A nanobody against the UPF0102 protein AVO41_02975

The starting design is a nanobody that lays all three CDR loops against AVO41_02975, a UPF0102 protein from Piscirickettsiaceae.

Target: MGWFSQRTGQHKERQAARWLKQQGVHIITRNYRCKGGEIDLIGQTQDKILVFFEVKHRQTSDQGHPAEALTPQKQQRLLHAAQRFVQQHPKYQCDPMRFDLLTFLGEQTTPDWWPAAFGGW

Starting nanobody: EVQLLESGGGLVQPGGSLRLSCAASGRTSSITAMAWFRQAPGKERELVSEINFLGITKYADSVKGRFTISRDNSKNTLYLQMNSLKPEDTAVYYCNARIYRLHGKDEYWGQGTLVTVSS

Co-folded model of the target and the binder:
């Protein structure tokens, strides 16, 4: 089961990246990892907003708002990874930034886009 | 639906210090940046300092080294520590919160708190 889960996650992340490009987002990095955290996709909008994306796959819609499935620990790991990315790429340091969630429901190939899913406050 | 309440303004002599506070309430979980702006009489409102959800800060050149922006996420409170105050720092200081949307942004403003730097 881990093999299918990893394959499914990589497939949905690739689908998300393609879909985001169609929406005008420039994809900067995929599968960013650092000690203590990881981010599925990092991109920049045409308005120069730096966006950190988490891609999630859900089997049904009855699990509540998708951002509520991100535990405080997961949110901290995402924030940590985003901080490390900006440290390593200081040219983005003055850009506006946000964290978005992309969710795929069931067999859908087009994600739902949840802008500013959390801000750490 | 985000409400911001500033406090801590007052009258202070040149060279003195003040700490401003801004309590945020309501739907705060999506705030991506908070900032202090100021407006002196007869002037346009200007950015003083900003901090985003990653803790990255910006400062206007006129306040660098004298002002420090910070936040306490457990209290949903933004602070501005103002040291070495000068008469040109006299202004109404406004708290600002931003949520960057898919298109555009939502902005929320406090009512302002007056800082007067005078002998």
């Amino acid at each position: 089961m881990g093999w299918f889960s990893q394959r499914t996650g990589q497939h949905k992340e690739r689908q998300a990246a393609r879909w985001l490009k169609q929406q005008g987002v420039h994809i900067i990095t995929r599968n960013y990892r650092c000690k203590g955290g990881e981010i599925d996709l990092i991109g920049q909008t045409q308005d120069k907003i730096l966006v950190f994306f988490e891609v999630k796959h859900r089997q049904t819609s009855d699990q509540g708002h998708p951002a509520e499935a991100l535990t405080p620990q997961k949110q901290q790991r995402l924030l940590h990874a985003a901080q490390r990315f900006v440290q390593q790429h200081p040219k983005y340091q003055c850009d506006p930034m946000r964290f978005d969630l992309l969710t795929f429901l069931g067999e859908q190939t087009t994600p739902d886009w949840w802008p500013a899913a959390f801000g750490g406050w | 639906e985000v409400q911001l309440l500033e406090s801590g303004g007052g009258l202070v002599q040149p060279g003195g210090s003040l700490r401003l506070s801004c309590a945020a309430s309501g739907r705060t979980s999506s705030i991506t940046a908070m900032a202090w702006f100021r407006q002196a009489p007869g002037k346009e409102r200007e950015l003083v300092s900003e901090i985003n959800f990653l803790g990255i800060t910006k400062y206007a050149d006129s306040v660098k080294g004298r002002f420090t922006i910070s936040r306490d996420n457990s209290k949903n409170t933004l602070y501005l520590q103002m040291n070495s105050l000068k008469p040109e720092d006299t202004a109404v200081y406004y708290c600002n919160a931003r949520i960057y949307r898919l298109h555009g942004k939502d902005e929320y403003w406090g009512q302002g708190t007056l800082v007067t730097v005078s002998s």

All structures and binding changes here are computed, not measured. Numbering is sequential along each chain, with no antibody scheme.

CDR2 sets Phe53, Leu54 and Ile56 on a largely hydrophobic patch where a target helix meets its strands. Binder Ile31, Met34 and Arg71 surround the target's terminal Trp121, while CDR3 reaches target Ile49, Pro96, Arg98 and Trp113. This design is the first incumbent, the running best on which each variant is built and judged.

Variant 1 makes Y100V and H103F in CDR3. Tyr100 rests on target Ile49 and Pro96, while His103 has no steady partner. The pair is predicted to weaken binding greatly. No reliable pose emerges, and valine may be too short to replace the ring.

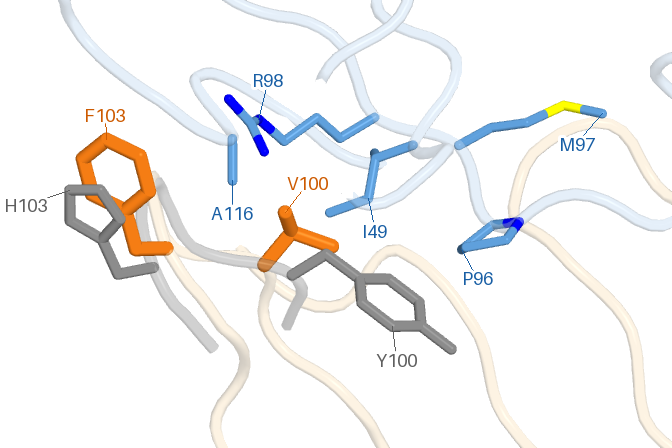
Y100V and H103F are overlaid on the earlier pose near target Ile49 and Pro96, with old side chains gray, new ones orange and target residues blue. These views use one predicted model apiece and draw its polar contacts as dashes; some don't hold up in repeat predictions, and the text doesn't count them.

Variant 2 combines T32L in CDR1 with L54F. Thr32 touches target Arg98, and Leu54 fits among target Phe52, Ala82, Gln83 and Met97. The calculation strongly disfavors the pair. The nanobody cannot be placed with confidence, perhaps because one or both larger side chains crowd the interface.

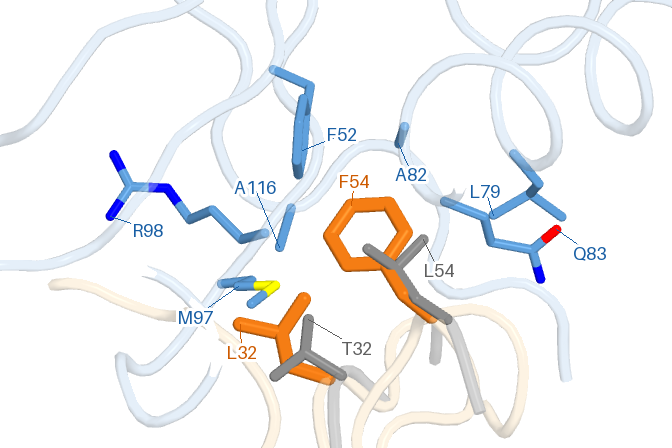
L54F and T32L are overlaid on the earlier pose near target Phe52, Gln83 and Arg98.

Variant 3 carries S29A in CDR1 and Y100L. Ser29 shares a backbone hydrogen bond with target Gly119, and Tyr100 covers target Ile49 and Pro96. Predicted binding is about unchanged, so the incumbent stays. The pose differs, however: the Ala29 backbone bonds to target Arg98, and Leu100 meets target Met97 and Phe99. Leucine is therefore not simply doing tyrosine's job.

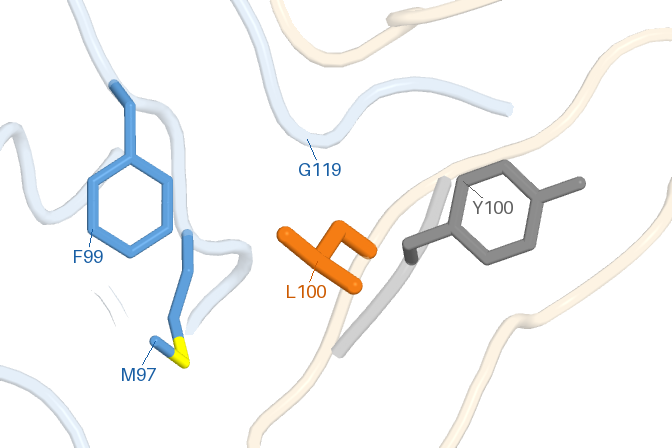
Y100L appears by target Met97 and Phe99, with the old binder overlaid on the new pose.

Variant 4 introduces I31T, L54T and Y100I, at residues contacting target Trp121, the helix patch and Pro96, respectively. The predicted effect is strongly negative. No dependable pose remains, plausibly because small, polar threonines give up hydrophobic contact just as the tyrosine ring is lost.

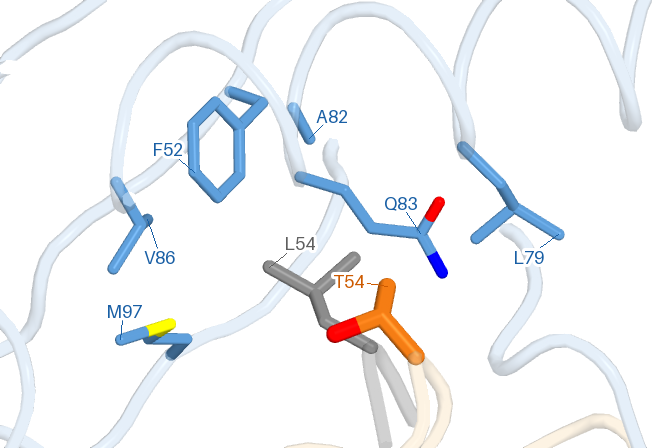
L54T is overlaid on the earlier pose near target Phe52, Ala82 and Met97.

Variant 5 pairs L54I, on the helix patch, with L102N in CDR3, where leucine leans on target Trp113. It is expected to enhance affinity and becomes the incumbent. Ile54 trades target Phe52 for Val86, and binder Ile56 gains target Gln93. Asn102 keeps the tryptophan contact and hydrogen bonds to target Arg98. An amide suits that polar neighbor, though neither substitution is tested alone.

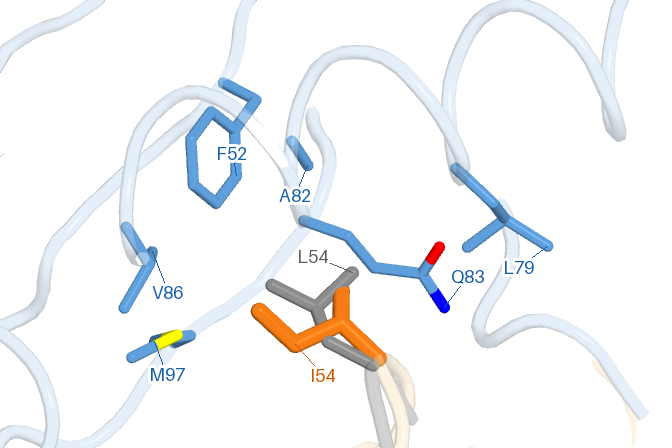
L54I is shown among target Phe52, Ala82, Gln83 and Val86.

Variant 6 makes F53Y, Y100M and R101T. Phe53 nestles against target Phe52, Leu79 and Met97 through Phe99, Tyr100 touches target Pro96, and the Arg101 backbone bonds to target Arg98. The set is computed to be highly unfavorable. In a changed pose, Tyr53 lies on target Pro115 and Ala116, and Met100 takes over part of its former site. The added hydroxyl may fit that nonpolar site poorly.

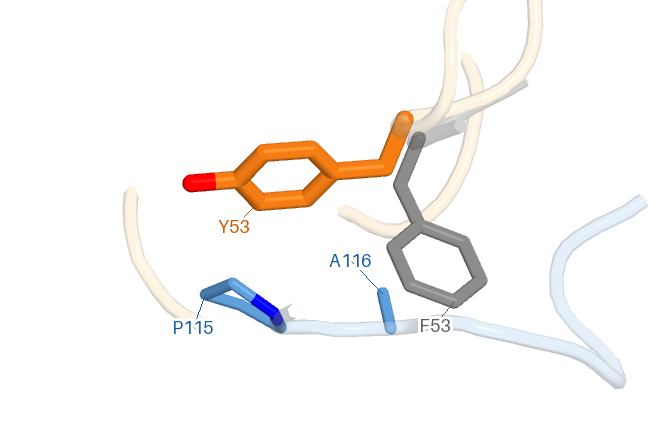
F53Y appears by target Pro115 and Ala116, with the old binder overlaid on the new pose.

Variant 7 brings S29R and T32S, where serine bonds to the target Gly119 backbone and threonine touches target Arg98. These are predicted to strengthen binding, and both are carried forward. Arg29 keeps the backbone bond, lies against target Phe118 and forms a salt bridge with target Glu68, while Ser32 only grazes the target. The charge pair is the likelier cause.

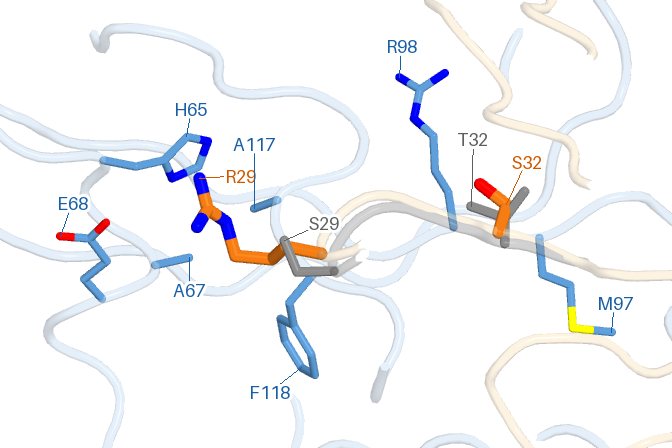
S29R and T32S are shown with target Glu68, Arg98 and Phe118.

Variant 8 combines S30W, I56S and N102Y. Ser30 bonds to the target Ala116 backbone, Ile56 touches target Val86, and Asn102 contacts target Arg98, Trp113 and Pro115. The trio is expected to reduce affinity sharply. Placement becomes uncertain, possibly because bulky rings replace small hydrogen-bonding groups while serine gives up a nonpolar contact.

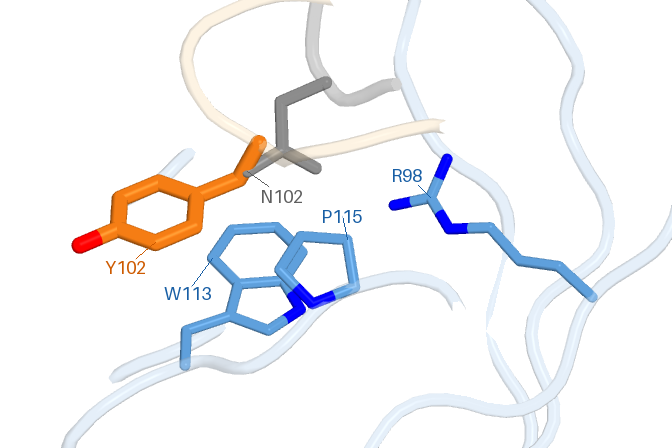
N102Y is shown with target Arg98, Trp113 and Pro115.

Variant 9 carries T28V, R29L and G104R. Thr28 and Gly104 only brush target Trp121 and Asp47, respectively, whereas Arg29 pairs with target Glu68. The predicted effect is negative. Val28 still makes little contact, and Arg104 finds no steady partner. Leu29 keeps only the backbone bond, so losing arginine's side-chain contacts probably matters.

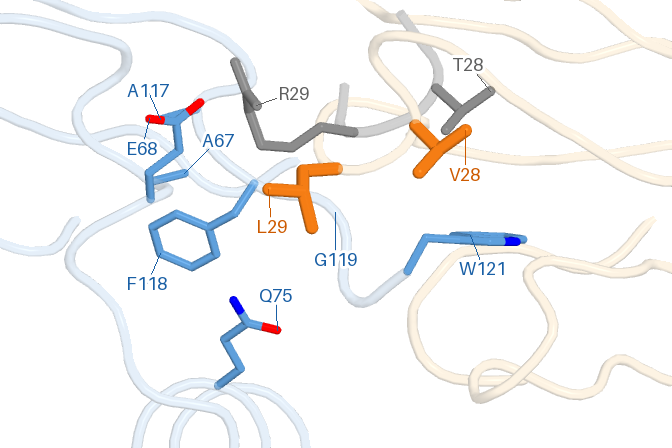
R29L and T28V are shown with target Glu68, Phe118 and Trp121.

Variant 10 makes Y100A, at the ring covering target Ile49 and Pro96, and N102D, at the residue bonded to target Arg98. It is strongly disfavored by the calculation. Ala100 loses the proline contact but gains a backbone bond to target Arg98, which Asp102 scarcely reaches despite its complementary charge. CDR1 loses contacts too, suggesting that the disturbance spreads.

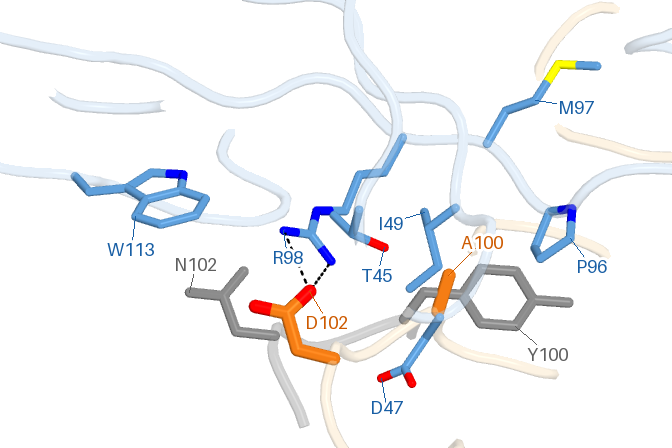
Y100A and N102D are shown with target Ile49, Pro96 and Arg98.

Variant 11 introduces F53R and Y100S, replacing rings that sit by target Phe99 and Pro96, respectively. A large negative effect is predicted. No trustworthy pose is found, and burying a charge among hydrophobic residues is one likely cost.

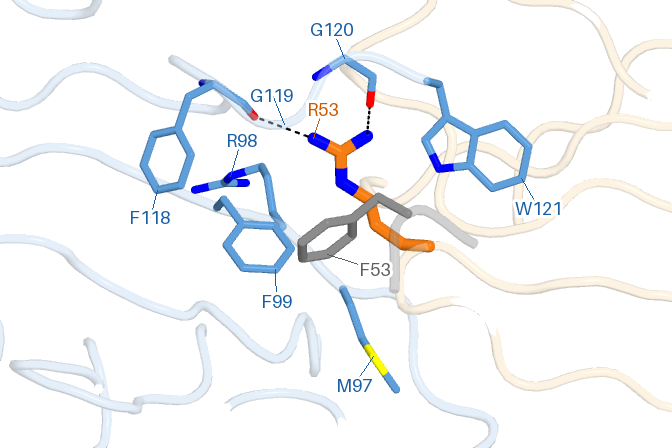
F53R is shown with target Met97, Arg98 and Phe99.

Variant 12 makes M34F, I56V and Y100W, at residues touching target Trp121, Val86 and Pro96, in that order. Together they are computed to be very unfavorable. The pose is unresolved although all three stay hydrophobic, which suggests that size and shape also count.

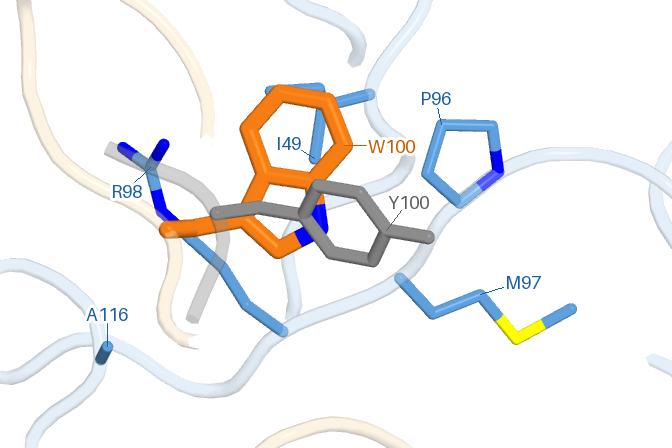
Y100W is overlaid on the earlier pose near target Ile49 and Pro96.

Variant 13 pairs R29Y with S32K. Arg29 holds the salt bridge, and Ser32 lies just within reach of target Arg98. The pair is predicted to weaken binding substantially. There is no convincing pose to inspect, but tyrosine cannot form the bridge, and lysine may be repelled by the target arginine.

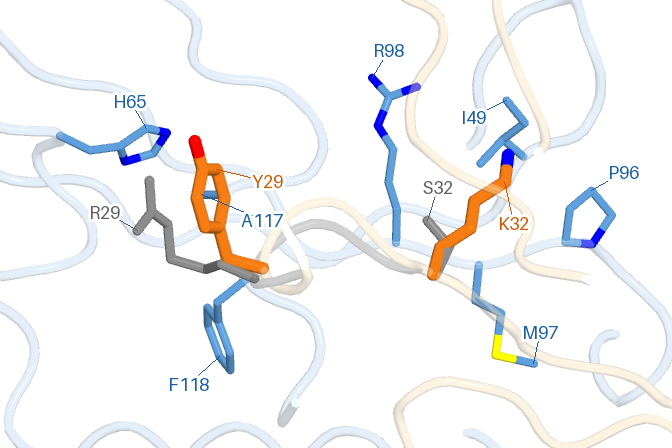
R29Y and S32K are overlaid on the earlier pose near target His65, Arg98 and Phe118.

Variant 14 carries I99Y and Y100M in CDR3. Ile99 skims target Ala116, and Tyr100 rests on target Ile49 and Pro96. The calculation disfavors this heavily. Met100 keeps both partners and Tyr99 has none that is steady, so the contacts do not explain so large a loss.

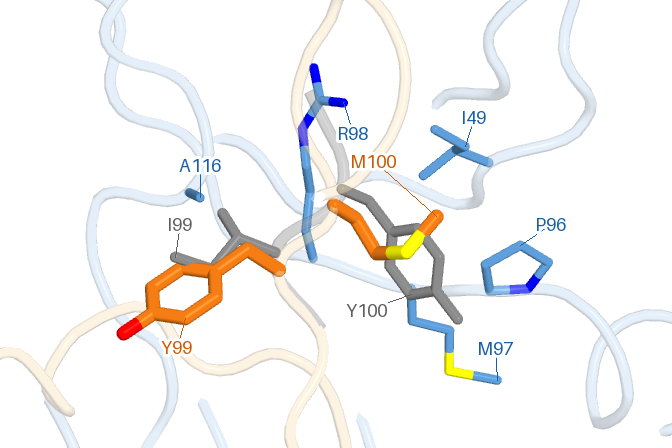
Y100M and I99Y are shown with target Ile49, Pro96 and Ala116.

Variant 15 joins F53L, in the hydrophobic patch, to the reversions R29S and N102L, at residues bonded to target Glu68 and Arg98. It is expected to reduce affinity. Both bonds disappear, and Leu53 keeps target Met97 through Phe99 but loses target Phe52, Leu79 and Gly119. Any of these losses could contribute.

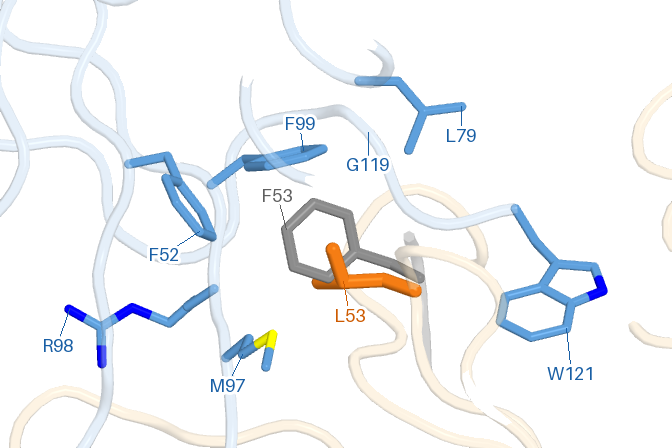
F53L is shown with target Phe52, Leu79 and Phe99.

Variant 16 combines T28Y, the reversion I54L and R101G. Thr28 brushes target Trp121, Ile54 sits on the helix patch, and the Arg101 backbone bonds to target Arg98. The set is computed to be favorable and is kept. Tyr28 lies against the tryptophan, Leu54 regains target Phe52, and Gly101 preserves a bond that needs no side chain. CDR1 exchanges some contacts for new hydrogen bonds to the backbone of the target's tail. Fuller packing plausibly helps, though the credit cannot be divided.

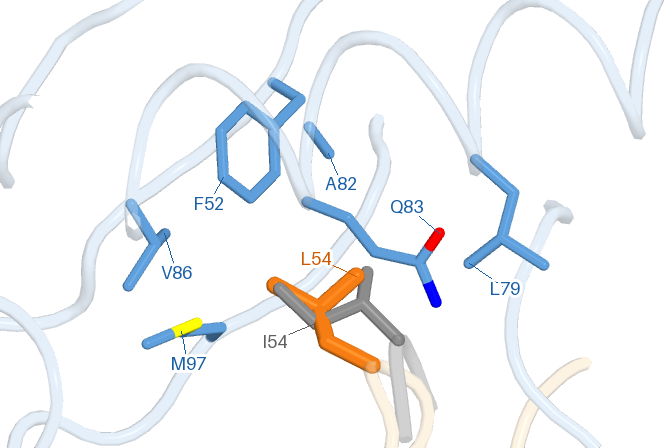
I54L is shown with target Phe52, Gln83 and Val86.

Variant 16 is the best design overall and is predicted to bind far more strongly than the start. It carries T28Y, S29R, T32S, R101G and L102N.

Final nanobody: EVQLLESGGGLVQPGGSLRLSCAASGRYRSISAMAWFRQAPGKERELVSEINFLGITKYADSVKGRFTISRDNSKNTLYLQMNSLKPEDTAVYYCNARIYGNHGKDEYWGQGTLVTVSS

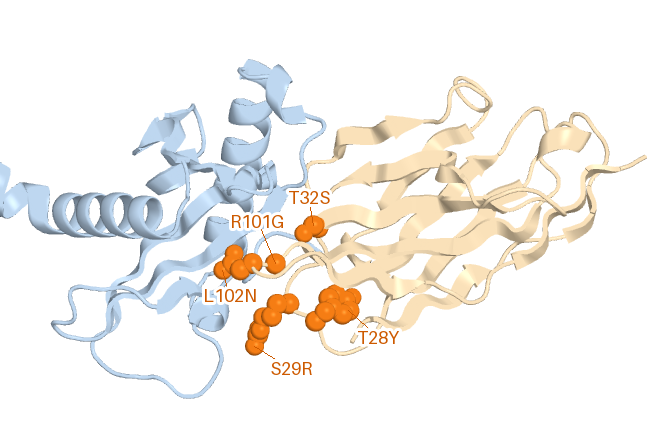
The final complex shows the target in pale blue, the binder in pale orange and side chains that differ from the start as orange spheres.

The predictions favor a binder with a closely fitted hydrophobic center: Phe53 by target Leu79 and Phe99, leucine or isoleucine at 54, and Ile56 on target Val86. Binder Tyr28, Ile31 and Met34 gather around target Trp121. Tyr100 covers target Ile49 and Pro96, and no variant replacing it is favored, though each also changes something else. At the edges, the favored designs offer arginine at 29 to target Glu68 and asparagine at 102 to target Arg98, with small polar residues at 30 and 32. With the caution that substitutions always come in groups, the calculations argue against added polarity or bulk in the center, large side chains at 30 and 32, and giving up the salt bridge.